Editing a minibinder against a site-specific integrase from Methanomicrobia

Target integrase sequence: MSEKIPILKGKKIKTRILRPSEFDQLRAGAKRTENRTLLDACLLLGARYTECKTIQANAHWFDGNFVHLPSEAQRKVKRKQAERWIRLSSMGKAILPYFFENRKRLPSIQAWDYALLQWAKQGELHPAGISARTLRKTYESWLIFYFPEATNLVYLSQGHTTLTSLQHYINLPFIEEDKKSMGKWVEGWL

Starting binder, 66 residues: SLEDELLKNMNPEAERQLEETYEALKKGMGGNEGASRLMRTLKRFYPGVTMDQIWRMIAKFLAAQQ

Predicted starting complex, target first:
Amino acid sequence: MSEKIPILKGKKIKTRILRPSEFDQLRAGAKRTENRTLLDACLLLGARYTECKTIQANAHWFDGNFVHLPSEAQRKVKRKQAERWIRLSSMGKAILPYFFENRKRLPSIQAWDYALLQWAKQGELHPAGISARTLRKTYESWLIFYFPEATNLVYLSQGHTTLTSLQHYINLPFIEEDKKSMGKWVEGWL
Amino acid sequence: SLEDELLKNMNPEAERQLEETYEALKKGMGGNEGASRLMRTLKRFYPGVTMDQIWRMIAKFLAAQQ
């Protein structure tokens, strides 16, 4: 990885959303199985990166069907978060045992962001806008595109208000062929 | 289906609480735990129903609201 990607000064780079083929490129750049397991889990959990780290340390929160994120999983002493259940697709249910047994742990968010950029470059994917947020936003976008009749459920499951987030989803960068490729990742979620 | 029968014959208090929660979520009051609030409500009234069935009940409830 010898090339530097220019960073535009004074501009806020919008979080990148990946097409299925672009996620395949990122995944191909993460050549070791241990790293691909981490990528797949972070995508299929669709959770905040800090939540994914906590989940990896608490395999008993997975009951084979849902991940139960208890209220005490949040470490902020001034605010209590209500417990929640993370809905998994069929692939998500299948990979989580491997995620829990993975010899490699999710690192700090700074190290993860760096790894994502290096894997993008190695997979010949332009790295602009890729970060830990990319995987959560990508999965959310795939769910909305694949299950359009369940858009309210996706919004509510991802913590969005039903109405204020619609602007993002009017211009999703997917074509109908992408929907077929999404299937292996999202089927069984609904 | 079981989900359809439960929704059709829902406990009136459970139905009221689901509608109240949904209206709050429409106004942006639910945040990132919105679907889980609906799940907690149904789980409280129907503790013997599996979480998959509760999830599908919520999906059908929300689809009917659209």

The site on the target combines hydrophobic side chains (F66, W85, L153, L156), charged ones (E83, R87) and a loop from G159 to L163. The starting binder meets it mainly through helices 3 and 4. All structures and binding effects described here are computed predictions, not measurements. Each trial edits the parent sequence, meaning the best binder so far, and is compared with it.

Trial 1. Does the N32Y+W55F variant represent an improvement in binding? Prediction: No, a large regression. In helix 4, binder W55 lies against target F66, R87, L153 and W189 and hydrogen-bonds to the W189 backbone. F55 lacks the ring NH for that bond and loses target R87 and W189. Binder Y32 adds contacts with target K80 and A82, so W55F is the likelier cause, though neither edit is isolated.

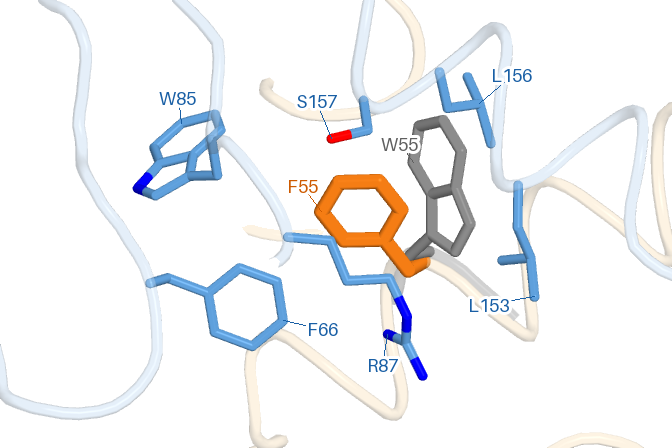
W55F near target F66, W85, R87 and L153, with the old binder laid onto the new pose (old side chain gray, new orange, target residues blue). In every panel, a dashed line is a polar contact in that particular model; some don't hold up in repeat predictions, and the text doesn't count them.

Trial 2. Good or bad for binding: L25A? Prediction: Good. In helix 2, binder L25 rests on target L156, whereas A25 makes a backbone-to-backbone hydrogen bond with target L163. The smaller side chain may let the main chains approach each other. L25A joins the parent sequence.

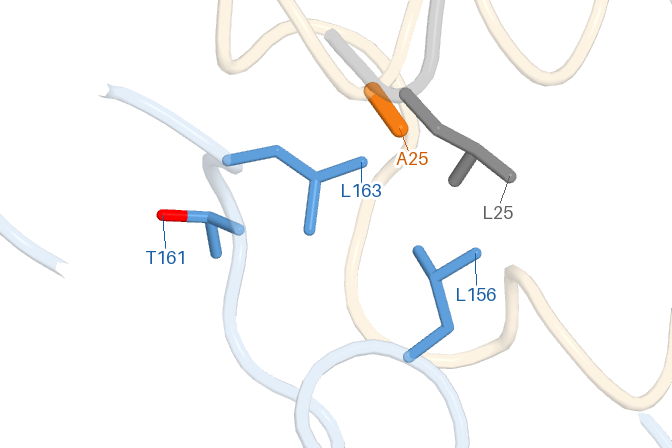
L25A with target L156, T161 and L163.

Trial 3. Can you tell me if L62S+A63R compromises binding? Prediction: Yes, severely. In helix 4, binder L62 nestles against target N152, L153 and L156, while S62 offers only a hydrogen bond to N152. Binder R63 makes fuller contact with target E149, but this apparently cannot replace the hydrophobic packing.

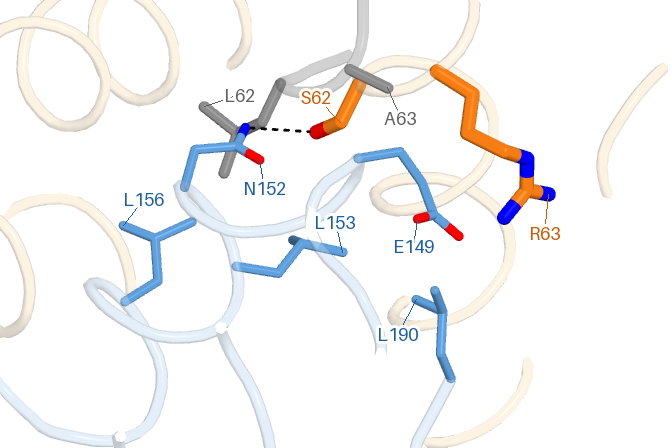
L62S+A63R with target E149, N152, L153 and L156.

Trial 4. Compared with the parent sequence, does the R40Y+W55Y version have improved binding? Prediction: No, binding declines sharply. The variant cannot be placed reliably, so its contacts are unknown. Binder R40 and W55 hydrogen-bond to the backbones of target E83 and W189 respectively, and replacing both may remove two anchors at once.

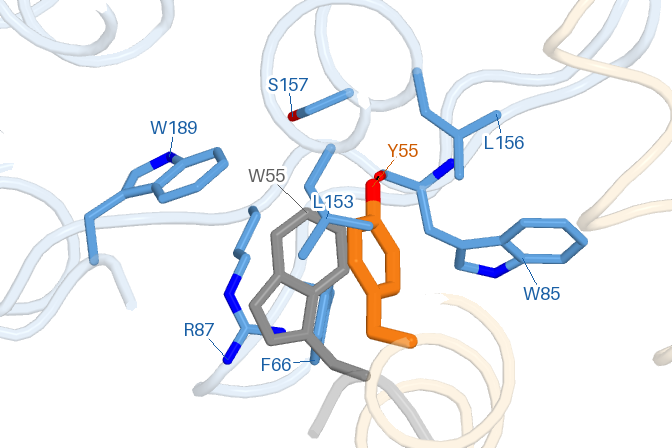
W55Y with target F66, R87, L153 and W189.

Trial 5. Does E33M+S36D reduce binding? Prediction: Yes, greatly. In helix 3, binder E33 contacts target A82, while M33 only grazes target H160. Binder D36 keeps the serine's contacts with target R84 and W85, but it brings a negative charge near target E83, which may be costly.

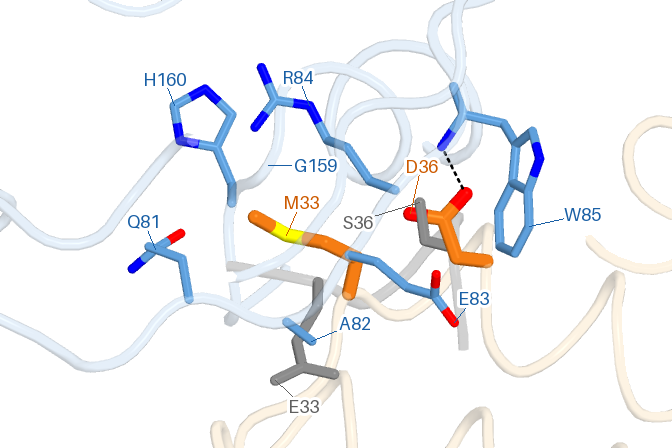
E33M+S36D with target A82, E83, R84, W85 and H160.

Trial 6. Is the N32S+R40K variant an improvement in binding? Prediction: Yes, an improvement. Binder K40 stays against target W85 and exchanges the arginine's backbone hydrogen bond to target E83 for a salt bridge. Binder S32 gives up target G159 and just brushes Q81. The charge pairing is a plausible reason, but the edits are not separated. Both enter the parent sequence.

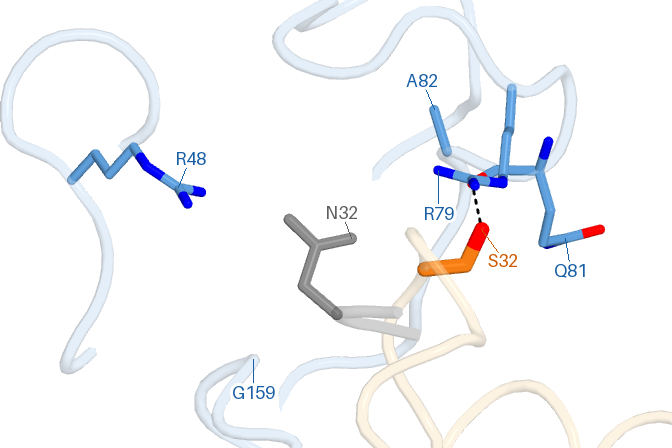
N32S with target Q81, A82 and G159.

Trial 7. Good or bad for binding: G34A+T41I? Prediction: Neither good nor bad. In helix 3, binder A34 leans on target L156, where glycine makes a backbone hydrogen bond. Binder position 41 has no lasting target contact either way. Gains and losses elsewhere seem to cancel, and the parent sequence stays.

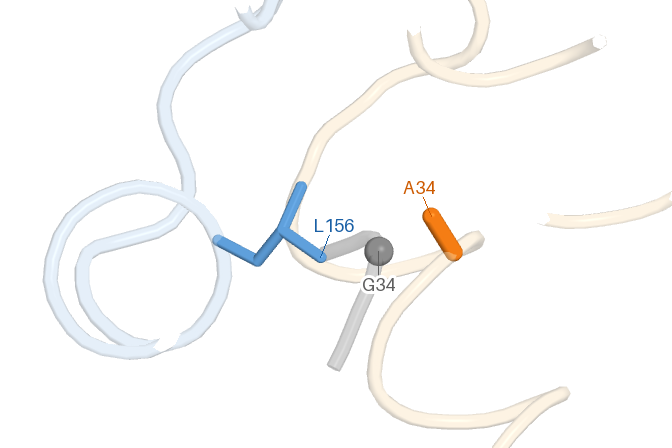
G34A with target L156.

Trial 8. Can you tell me if K26L+E33L compromises binding? Prediction: Yes, severely. Binder K26 and E33 only skim the target. L26 gains contact with target L163, L33 has no steady partner, and binder Q66 loses a hydrogen bond to the target E149 backbone. These small changes do not explain so large a drop.

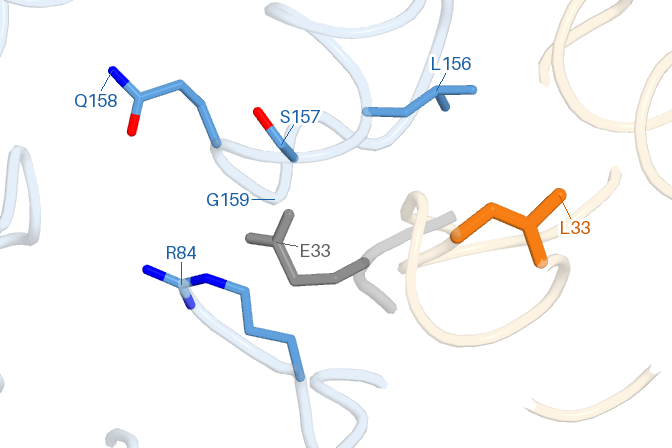
E33L with target R84, L156 and G159.

Trial 9. Against the parent sequence, does the G28I+E33G version bind better? Prediction: No, binding declines steeply. Binder G28, in a loop, and E33 hardly reach the target, and the variant has no reliable modelled placement. Isoleucine may restrict the loop while glycine loosens helix 3, but no contacts confirm this.

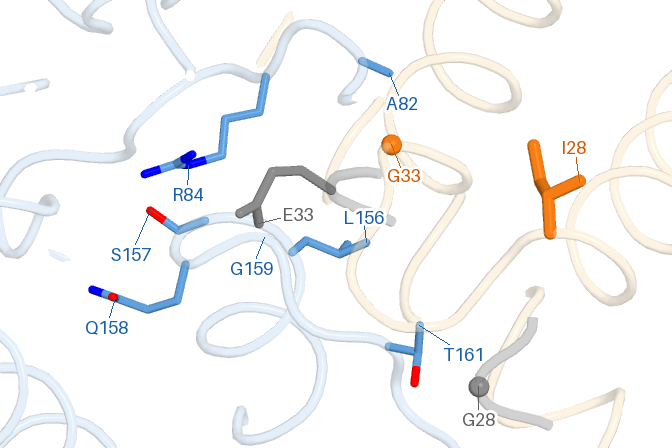
G28I+E33G with target R84, L156 and T161.

Trial 10. Does G34A+A35L reduce binding? Prediction: No, it increases it. Binder L35 meets target L156 and S157, as alanine does, but offers more hydrophobic surface. Both edited positions lose their backbone hydrogen bonds to target L156, which binder A34 only brushes. Since G34A is part of a neutral pair in trial 7, A35L is the likelier contributor. Both edits are carried forward.

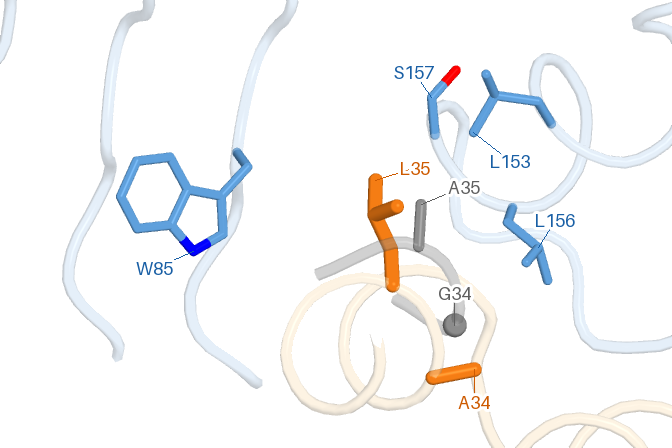
G34A+A35L with target W85, L153, L156 and S157.

Trial 11. Does the G31W+L38V variant represent an improvement in binding? Prediction: No, a large regression. In helix 3, binder G31 makes a backbone hydrogen bond with target H160. W31 bonds to target T161 instead and covers L156 and L163, while binder Y22 and A25 lose L163, perhaps crowded out. Binder V38 loses the leucine's faint touch on target L156 and is less suited to a helix.

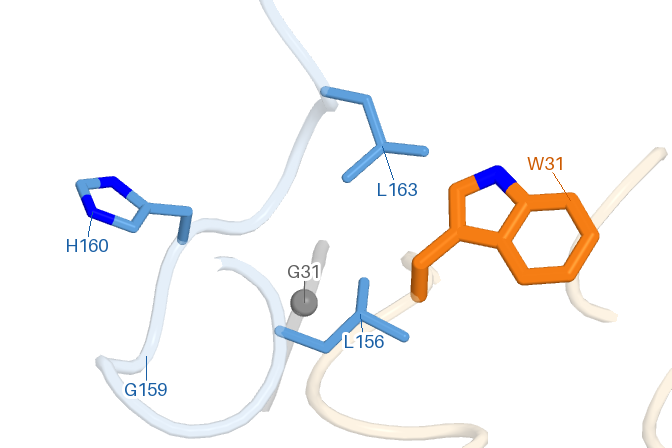
G31W with target L156, G159, H160 and L163.

Trial 12. Good or bad for binding: G31N+S36G? Prediction: Very bad. Binder N31 keeps the backbone bond to target H160 and adds packing there and on L156. Binder G36 loses the serine's hydrogen bond and packing with target E83. That loss, along with glycine's flexibility within a helix, may outweigh the gains.

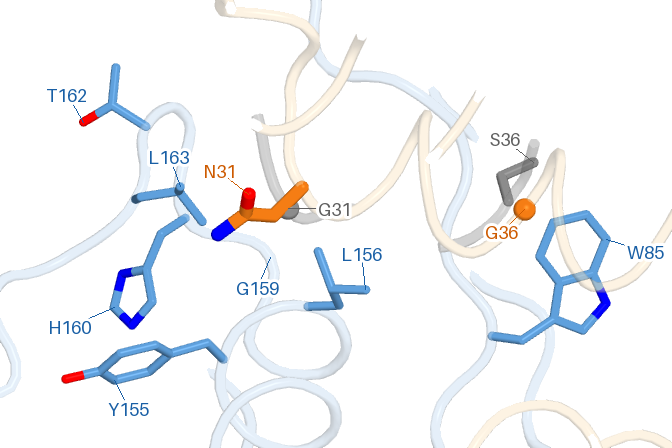
G31N+S36G with target W85, L156 and H160.

Trial 13. Can you tell me if G30D+S32N compromises binding? Prediction: It doesn't; it strengthens it. Binder S32 makes only glancing contacts, whereas N32 sits against target R84 and G159 and hydrogen-bonds to the backbones of L156 and G159. Binder loop position 30 stays peripheral. Asparagine is the starting residue at 32, so its value may depend on its neighbours, though D30 could also contribute. Both edits join the parent sequence.

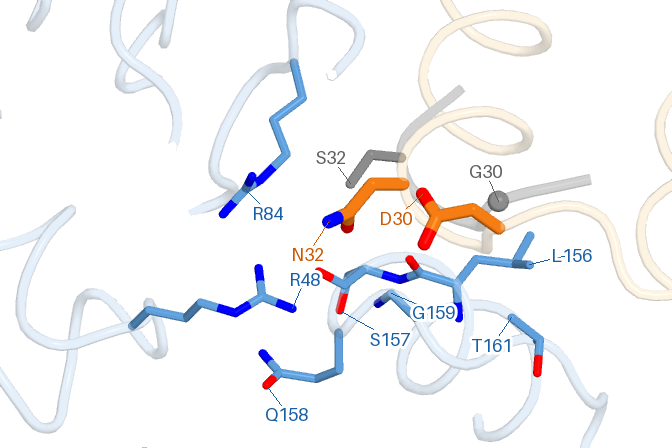
G30D+S32N with target R84, L156, G159 and T161.

Trial 14. Compared with the parent sequence, does the M39Y version have improved binding? Prediction: No, binding declines. In helix 3, binder M39 and Y39 both rest on target W85, so the contacts do not explain the result. Flexible methionine may simply fit there better than a rigid ring.

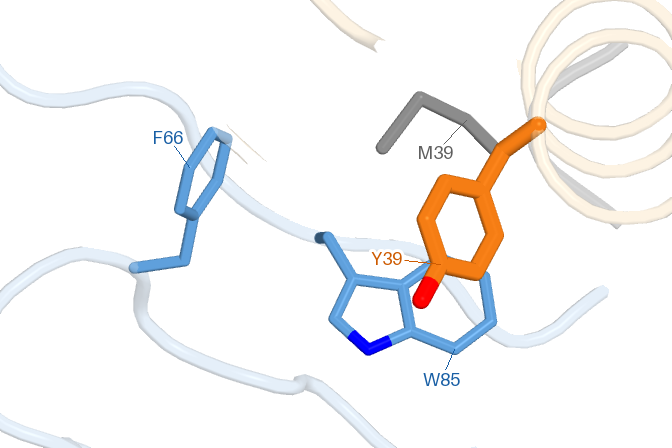
M39Y with target F66 and W85.

Trial 15. Does L38P+L62A reduce binding? Prediction: Yes, by a wide margin. Binder A62 loses the leucine's packing with target N152, L153 and L156. Binder P38 has no steady contact and probably distorts helix 3, where N32 loses its bonds to target L156 and G159 and turns to Q74 and A82. Either edit could be responsible.

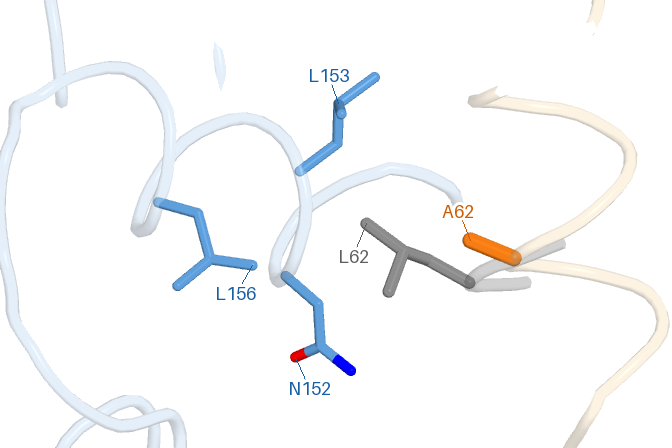
L62A with target N152, L153 and L156.

Trial 16. Is the A34M+S36E variant an improvement in binding? Prediction: No, a regression. Binder M34 gains packing with target L156 and L163, but binder E36 replaces a hydrogen bond to the target E83 backbone with a negative charge close to that acid. Repulsion may contribute, as may the loss of bonds from binder G31 and N32 to target L156, G159 and H160.

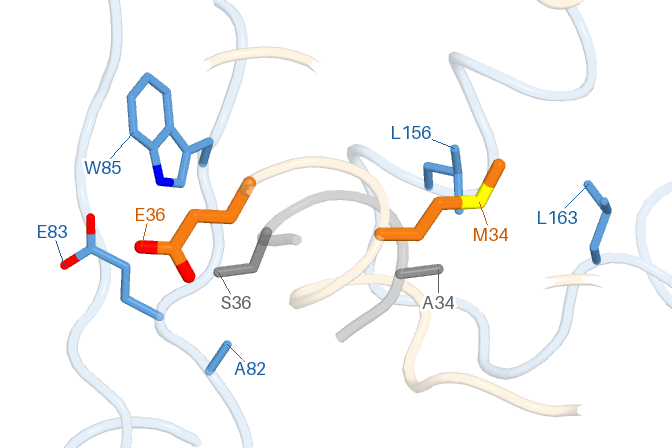
A34M+S36E with target E83, W85, L156 and L163.

Trial 17. Good or bad for binding: G31I+A34F? Prediction: Very bad. Binder G31 bonds to the target H160 backbone, and binder A34 lightly touches target L156. No dependable complex emerges for the variant, so crowding by the two larger side chains is only an inference.

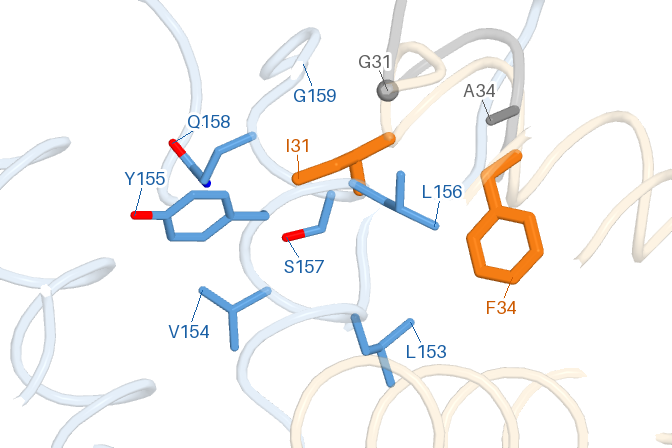
G31I+A34F near target L156, S157 and G159, with the variant laid onto the earlier design's pose.

The best design overall comes from trial 13 and is predicted to bind far better than the start, with a confidently modelled interface. It carries L25A+G30D+G34A+A35L+R40K, with binder position 32 back at asparagine.

Final binder: SLEDELLKNMNPEAERQLEETYEAAKKGMDGNEALSRLMKTLKRFYPGVTMDQIWRMIAKFLAAQQ

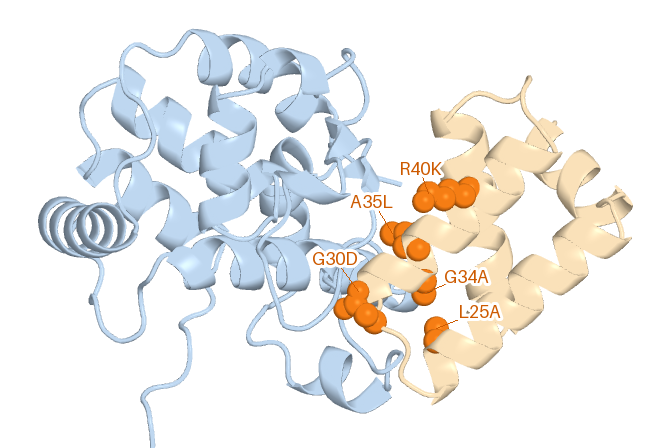
The final complex, with the target pale blue, the binder pale orange and the side chains that differ from the start as orange spheres.

What does this target want from a binder? The predictions favor hydrophobic cover for target L153 and L156 from leucines at binder positions 35 and 62, methionines at 39 and 51 against target W85, and tryptophan at 55, which both packs and bonds to the target W189 backbone. Around this core, they favor salt bridges from binder K40 to target E83 and from binder D52 to target R87, along with small polar residues, binder N32 and S36, that bond to the target backbone. Near the target's G159 to L163 loop they favor small residues, alanine at binder 25 and glycine at 31.

The predictions disfavor tyrosine at binder 39. With less certainty, because these edits come in pairs, they also disfavor smaller side chains at 55 or 62, an acid or glycine at 36, added bulk at 31, large residues at 34, and replacing E33 or L38, even though those two hardly contact the target.